# Side-chain substitutions in a minibinder for a PemK/MazF toxin

The target is a type II toxin-antitoxin system PemK/MazF family toxin from Planctomycetia.

Target sequence: MKLQRGDVVFLRFPFSDGTGSKVRPAVVVQSDRDNQRLESTIVVSITGNTRLVGKEPGHILVDVNTPEGKAAGLRFTSAVNTHGLFTLHTKLIEEHVGQLSPRLMAAVDATSKSGFVSEKTGK

Starting binder sequence: MNYTELFVRIVKEEAKKEGALFYEEDGKFYLRPPDTKEGVSKQHNIKDEDEAKENAEIFILLYKKLR

Structure prediction before any mutation:
């Protein structure tokens, strides 16, 4: 699967008893140049728990009742958690369900850069 | 208890069961098989109890899917 920055993806984890899957949404934040050349990508998690929106600057609302939220492909209003930054092999991403708008990606970048800089320094 | 300690406790217990290497370096957590350099990493920035549990679950599930 070709991944682009801003893609909303599902991380699907089959249950061991074969009865279904657990699904966790995320958004690709790695550059398109790196997505084309590397076997790994970087995502931030999306949570259905919107409790921290407006309380933590790293939680960005995706309102599915708006055109932007509908374009994201999510089934219910959620929050991008920019603290939930994971690096993973691209083969683990099997489903693309939407795209964050440029406006939402700018908000993610603003908070991710702050957290991303903190992550790099480890302090 | 800080929420990073909760995350670490959950992941450490599961990493032991899975035979995975779990360690922290330069503000990131790493979870990988002992015989490869390919693994999963996660930012060290956890501000909530539910976030710690959710991120720990995702981290372990990603590792299991990778191996």
């Amino acid at each position: 699967m070709k991944l682009q920055r801003g893609d909303v993806v599902f991380l699907r984890f089959p249950f061991s008893d074969g009865t279904g899957s657990k699904v966790r949404p995320a958004v690709v934040v790695q550059s398109d140049r790196d997505n084309q050349r590397l076997e790994s990508t970087i995502v931030v998690s999306i949570t259905g728990n919107t409790r921290l929106v407006g309380k933590e600057p790293g939680h960005i609302l995706v309102d599915v009742n708006t055109p932007e939220g509908k374009a994201a492909g999510l089934r219910f209003t959620s929050a991008v958690n920019t603290h939930g930054l994971f690096t993973l092999h691209t083969k683990l991403i099997e489903e693309h369900v939407g795209q964050l708008s440029p406006r939402l990606m700018a908000a993610v970048d603003a908070t991710s850069k702050s957290g991303f800089v903190s992550e790099k320094t480890g302090k | 208890m800080n929420y990073t300690e909760l995350f670490v406790r959950i992941v450490k217990e599961e990493a032991k069961k899975e035979g995975a290497l779990f360690y922290e370096e330069d503000g990131k957590f790493y979870l990988r098989p002992p015989d490869t350099k390919e693994g999963v990493s996660k930012q060290h920035n956890i501000k909530d109890e539910d976030e710690a549990k959710e991120n720990a679950e995702i981290f372990i599930l990603l590792y299991k899917k990778l191996r």

All structures and effects on binding described here are computed estimates, and none has been tested by experiment.

## Helix 2 and the loop before it

The first mutant, F59H, replaces the binder's Phe59, which rests against target Phe86 from helix 2. Predicted binding goes down, so the starting design remains the parent. Histidine still touches Phe86, but the binder shifts, rearranging the backbone hydrogen bonds of its strand 3. The smaller, more polar ring is probably a poorer partner for phenylalanine.

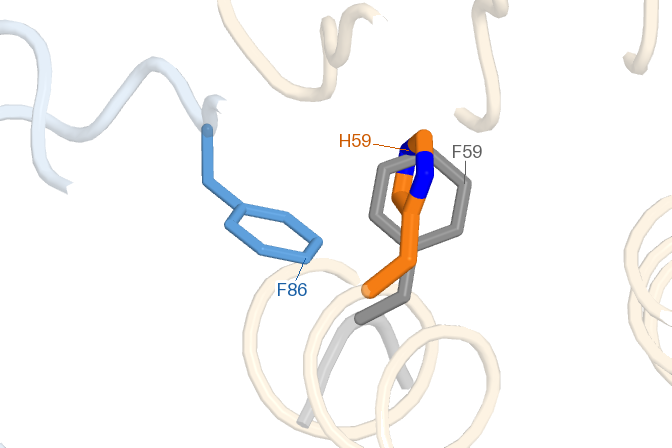
F59H beside target Phe86, with the old side chain in gray, the new one in orange and target residues in blue. Dashes in these pictures mark polar contacts in a single prediction; the discussion ignores those that don't recur across predictions.

N45K alters a binder loop residue that lies against target His83. The change is predicted to help binding, and this mutant becomes the parent. Lysine keeps the His83 contact, while the distant binder Lys65 gains a hydrogen bond to the backbone of target Leu92. Nothing in the local contacts explains the gain.

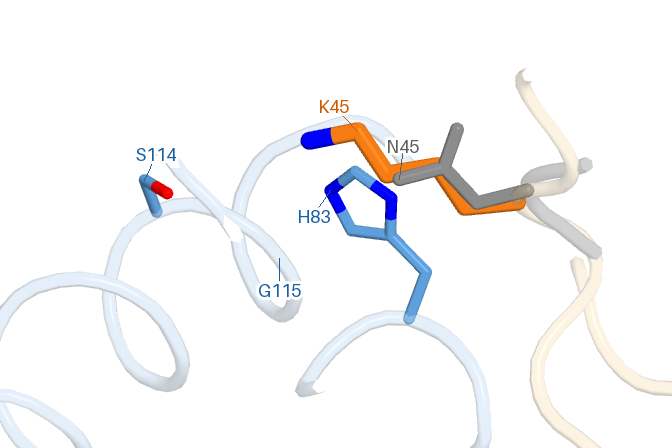
N45K with target His83, Ser114 and Gly115.

E57W replaces the binder's Glu57, a helix 2 residue that forms salt bridges with target Lys22 and Arg24. The modeled interface is plausibly far less stable. Tryptophan finds no lasting contact, and hydrogen bonds from binder Glu51 to target Asn81 and from binder Lys65 to target Leu92 also disappear. A bulky, neutral ring evidently cannot replace a carboxylate facing two positive charges.

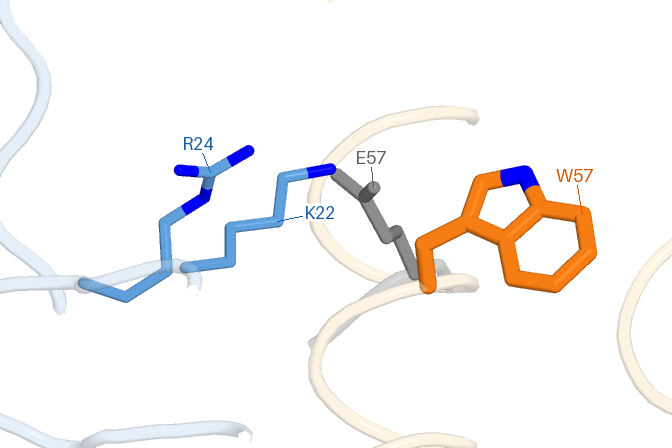
E57W with target Lys22 and Arg24.

N55M changes the binder's Asn55, another helix 2 neighbor of target Phe86. Computed binding declines. Methionine touches both Gly84 and Phe86 of the target, while binder Lys65 loses its bond to the Leu92 backbone. The added packing brings no benefit, and the cause of the decline is unclear.

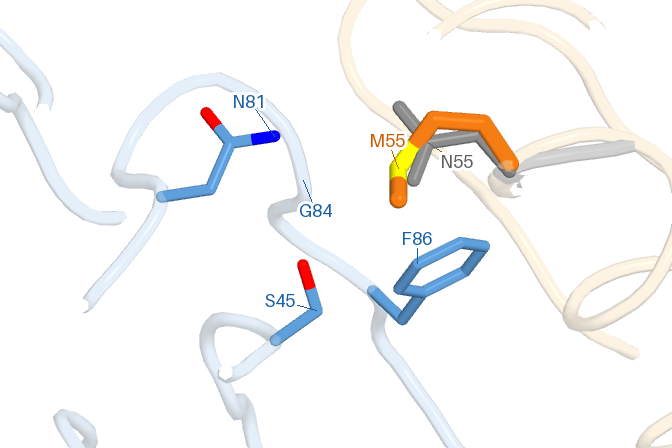
N55M with target Ser45, Asn81, Gly84 and Phe86.

N55F places an aromatic ring at the same site beside target Phe86. The change is predicted to be roughly neutral, and Asn55 stays. The ring reaches target His83, Gly84 and Phe86, and binder Glu51 gains a hydrogen bond to His83. However, binder Asp48 loses its salt bridge to target Arg51, and binder Glu54 its hydrogen bond to target Thr47. The gains and losses may cancel.

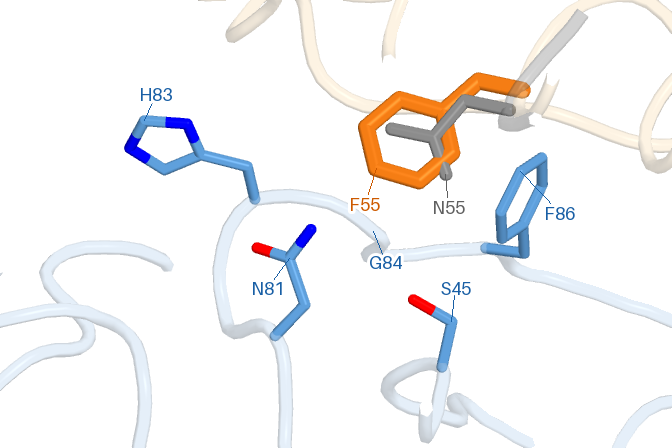
N55F with target Ser45, Asn81, His83, Gly84 and Phe86.

## Strand 3 and the loop leading into it

E38D shortens the binder's Glu38, a loop residue that touches and hydrogen bonds to target His89. The resulting interface is predicted to be less stable. Aspartate holds no consistent contact, and the bond from binder Lys65 to target Leu92 is again absent. Since the charge is unchanged, the likely problem is reach: aspartate is one methylene shorter.

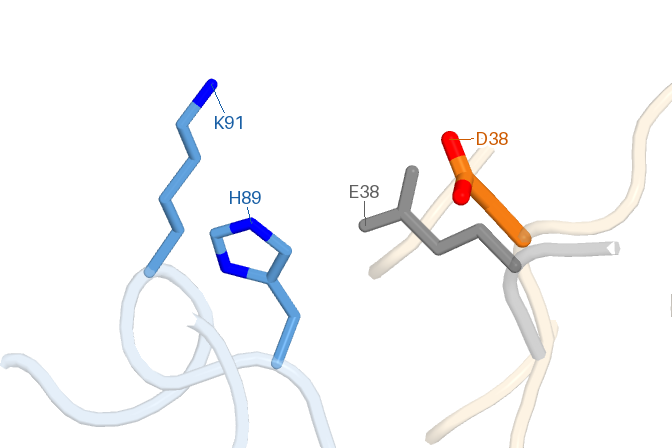
E38D with target His89 and Lys91.

H44Q replaces the binder's His44, which only grazes target Glu119 from strand 3. Predicted binding rises, and the new parent carries both N45K and H44Q. Glutamine has no persistent partner on the target, so direct contacts do not account for the improvement. An effect on the binder's own strand is possible.

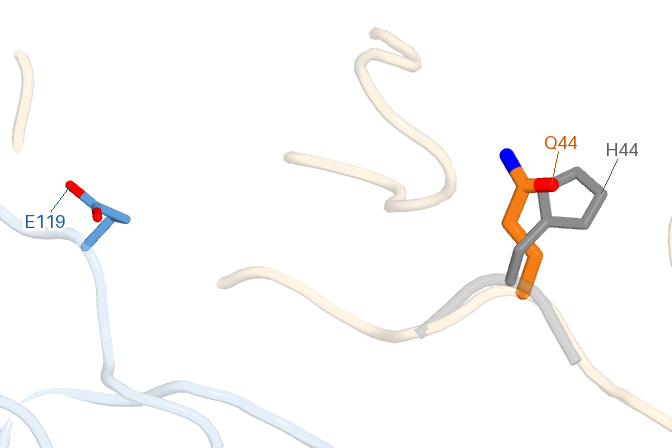
H44Q with target Glu119.

K42M changes the binder's Lys42, a strand 3 residue that lies against target Phe86 and hydrogen bonds to the backbone of target His83. The substitution is expected to hurt binding. Methionine keeps the packing but loses that bond. Binder Lys45 gains a backbone hydrogen bond with His83, while binder Ser41 loses a hydrogen bond to target Thr87. A long, flexible side chain may be of little use here without its polar tip.

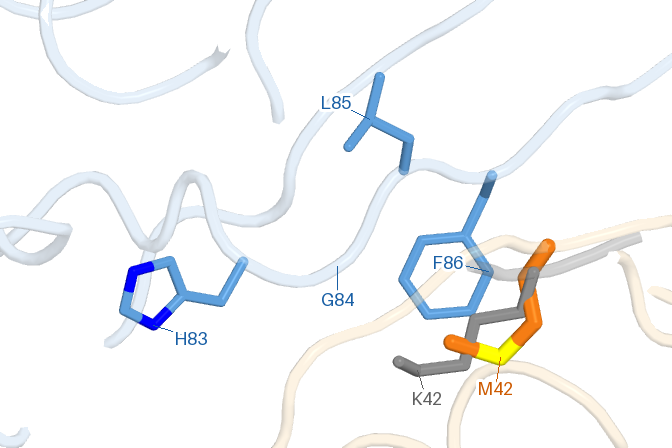
K42M with target His83, Gly84, Leu85 and Phe86.

## Contacts with target Phe13 and Phe86

L61D introduces a charge at the binder's Leu61, which meets target Phe13 from helix 2. The modeled interface is about as stable as before, and leucine is retained. Aspartate still touches Phe13 and forms a salt bridge with target Lys22, but binder Glu57 loses its own bridge to that lysine. One ion pair appears simply to replace another.

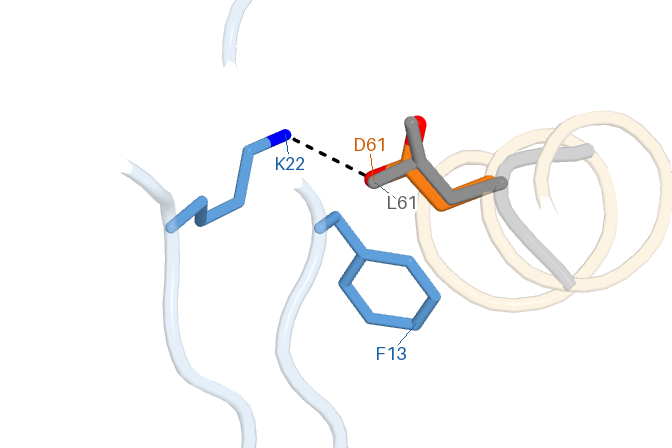
L61D with target Phe13 and Lys22.

K42T returns to the binder's Lys42, with its contacts to target Phe86 and the His83 backbone. Computed binding climbs sharply, and K42T joins the parent. Threonine packs against Phe86 and hydrogen bonds to the backbone of target Leu85. Binder Lys45 trades its packing against His83 for a backbone hydrogen bond, and binder Glu51 gains a hydrogen bond to target His59. Short, β-branched residues favor strand conformations, so threonine may help seat strand 3 along the target's strand.

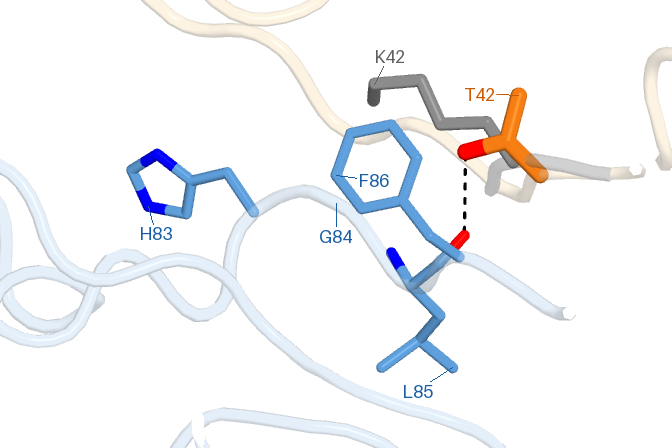
K42T with target His83, Gly84, Leu85 and Phe86.

L61I exchanges the binder's Leu61, next to target Phe13, for its isomer. The change is predicted to hurt binding severely. Isoleucine still touches Phe13 and no other contact changes, so the contacts leave the result unexplained. One possibility is that β-branching, well suited to a strand, fits poorly at this point in a helix.

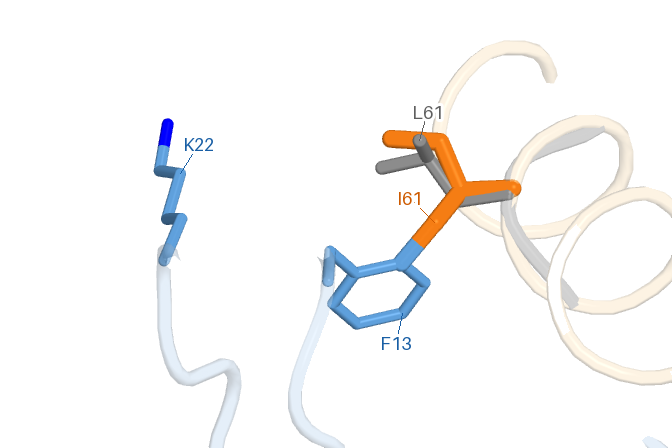
L61I with target Phe13 and Lys22.

L61E puts a glutamate in the same place, where binder Leu61 meets target Phe13. The predicted stability of the interface is essentially unchanged, so leucine stays. Glutamate maintains the Phe13 contact and forms salt bridges with target Lys22 and Arg24. Binder Glu57 already pairs with both, which may explain why a second acid adds so little.

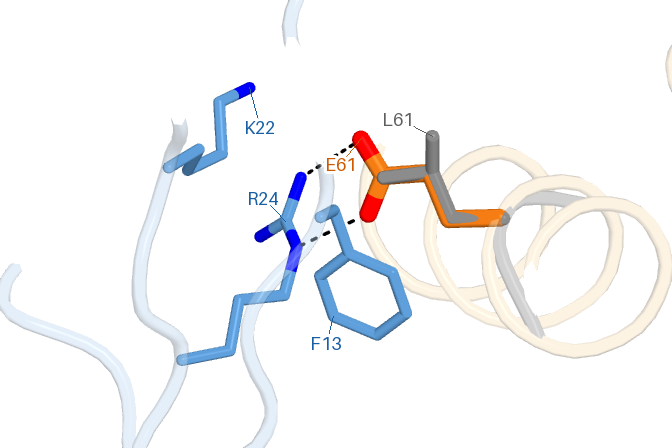
L61E with target Phe13, Lys22 and Arg24.

N55Q lengthens the binder's Asn55 beside target Phe86 while preserving its amide. Predicted binding holds level, and the parent is unchanged. Glutamine keeps the Phe86 contact and adds a hydrogen bond to target Ser45. Packing is reshuffled elsewhere, with binder Lys47 leaving target His83 and binder Asp48 leaving target Leu52, perhaps offsetting the new bond.

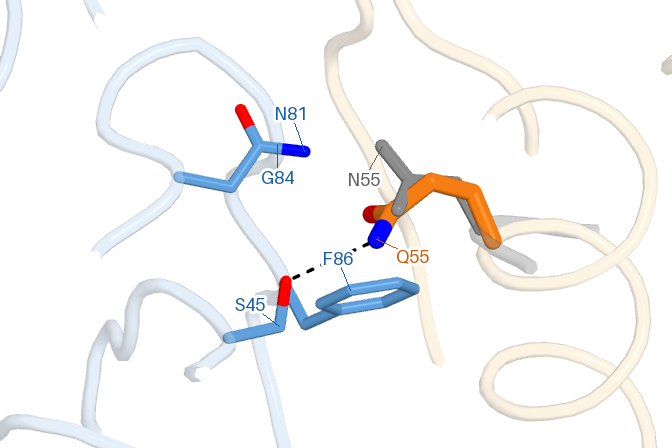
N55Q with target Ser45, Asn81, Gly84 and Phe86.

F59Y adds a hydroxyl to the binder's Phe59, the ring that contacts target Phe86. The change is computed to be neutral for binding and is not carried forward. Tyrosine makes the same contact and no new hydrogen bond to the target. Together with F59H, this suggests that the six-membered aromatic ring is the useful feature.

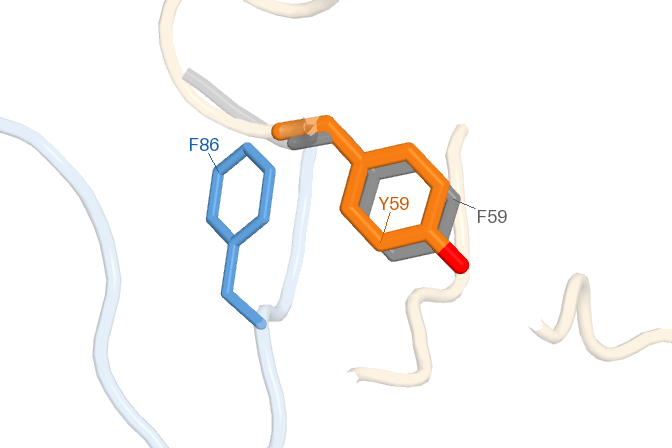
F59Y with target Phe86.

## Around target His83 and Leu85

T42V swaps the hydroxyl of binder Thr42 for a methyl, at a residue that touches target Phe86 and bonds to the Leu85 backbone. The modeled interface is plausibly as stable as before, and threonine remains. Valine loses the hydrogen bond but packs against target Gly84 and Phe86, while binder Glu51 shifts away from target Asn81. Because valine matches threonine whereas methionine falls below lysine, a compact, branched shape probably matters more than the hydroxyl.

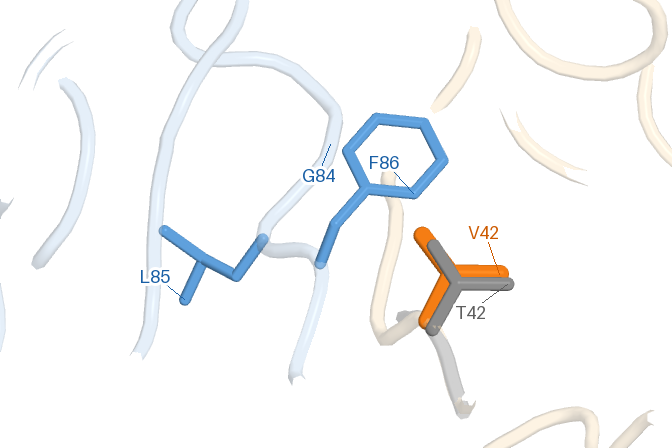
T42V with target Gly84, Leu85 and Phe86.

E51D shortens the binder's Glu51, a helix 2 residue hydrogen bonded to target His59, Asn81 and His83. Predicted binding falls. Aspartate keeps the bonds to His59 and Asn81 but no longer reaches His83, and binder Lys47 also loses contact with that histidine. Glutamate's extra length seems necessary to span this polar pocket.

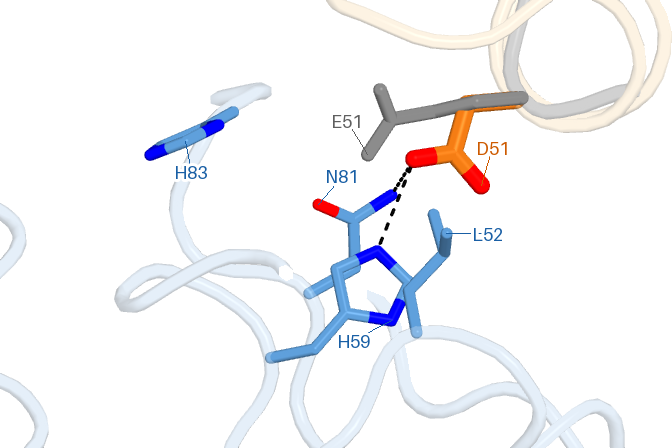
E51D with target Leu52, His59, Asn81 and His83.

Q43M replaces the binder's Gln43, whose backbone pairs with that of target Leu85 from strand 3. The change is expected to make little difference to binding, and glutamine is kept. Methionine preserves the pairing and adds a contact with target Phe116. The main chain, common to both residues, probably does most of the work.

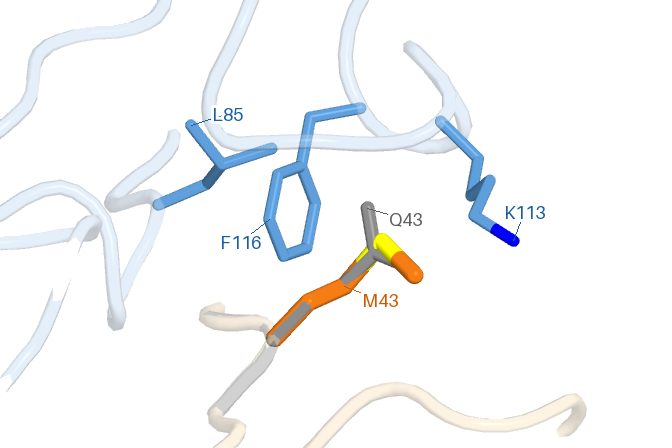
Q43M with target Leu85, Lys113 and Phe116.

## What the target asks of a binder

The best design combines K42T, H44Q and N45K. It is predicted to bind far better than the starting design, and its interface is modeled with confidence.

Final binder sequence: MNYTELFVRIVKEEAKKEGALFYEEDGKFYLRPPDTKEGVSTQQKIKDEDEAKENAEIFILLYKKLR

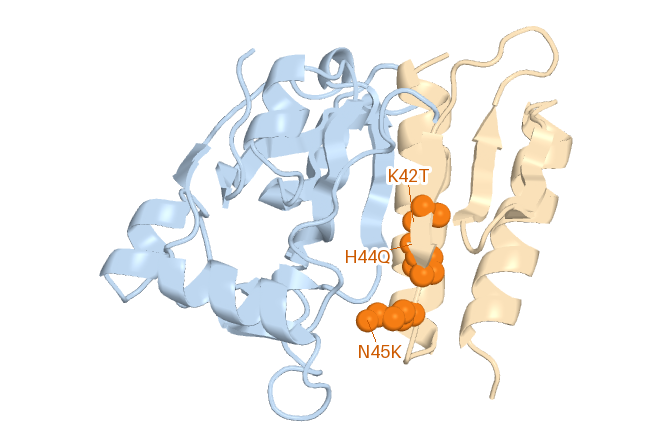
The final complex, with the target in pale blue, the binder in pale orange and side chains that differ from the start as orange spheres.

The predictions favor a binder strand whose backbone pairs with target Thr87 and Leu85 through Ser41 and Gln43, continuing to target His83 through Lys45. Binder position 42 does best with a small, β-branched residue, threonine or valine, against target Phe86. Glutamine at 44 and lysine at 45 are also preferred, although the reasons are uncertain.

Along helix 2, the models favor phenylalanine or tyrosine at binder position 59 against target Phe86, and glutamates at 57, facing target Lys22 and Arg24, and at 51, among target His59, Asn81 and His83. Position 38 in the loop likewise prefers the reach of glutamate, which in the final design pairs with target Lys91. Binder position 61 accepts leucine or an acid beside target Phe13, and position 55 accepts asparagine, glutamine or phenylalanine. Other contacts persist without having been varied, including binder Ile58 and Leu62 on target Phe86, Asp48 and Asp50 with target Arg51, and Lys65 with target Glu94.

The predictions argue against shortening binder Glu38 or Glu51, against methionine at 42 or 55 and histidine at 59, and most strongly against tryptophan at 57 and isoleucine at 61.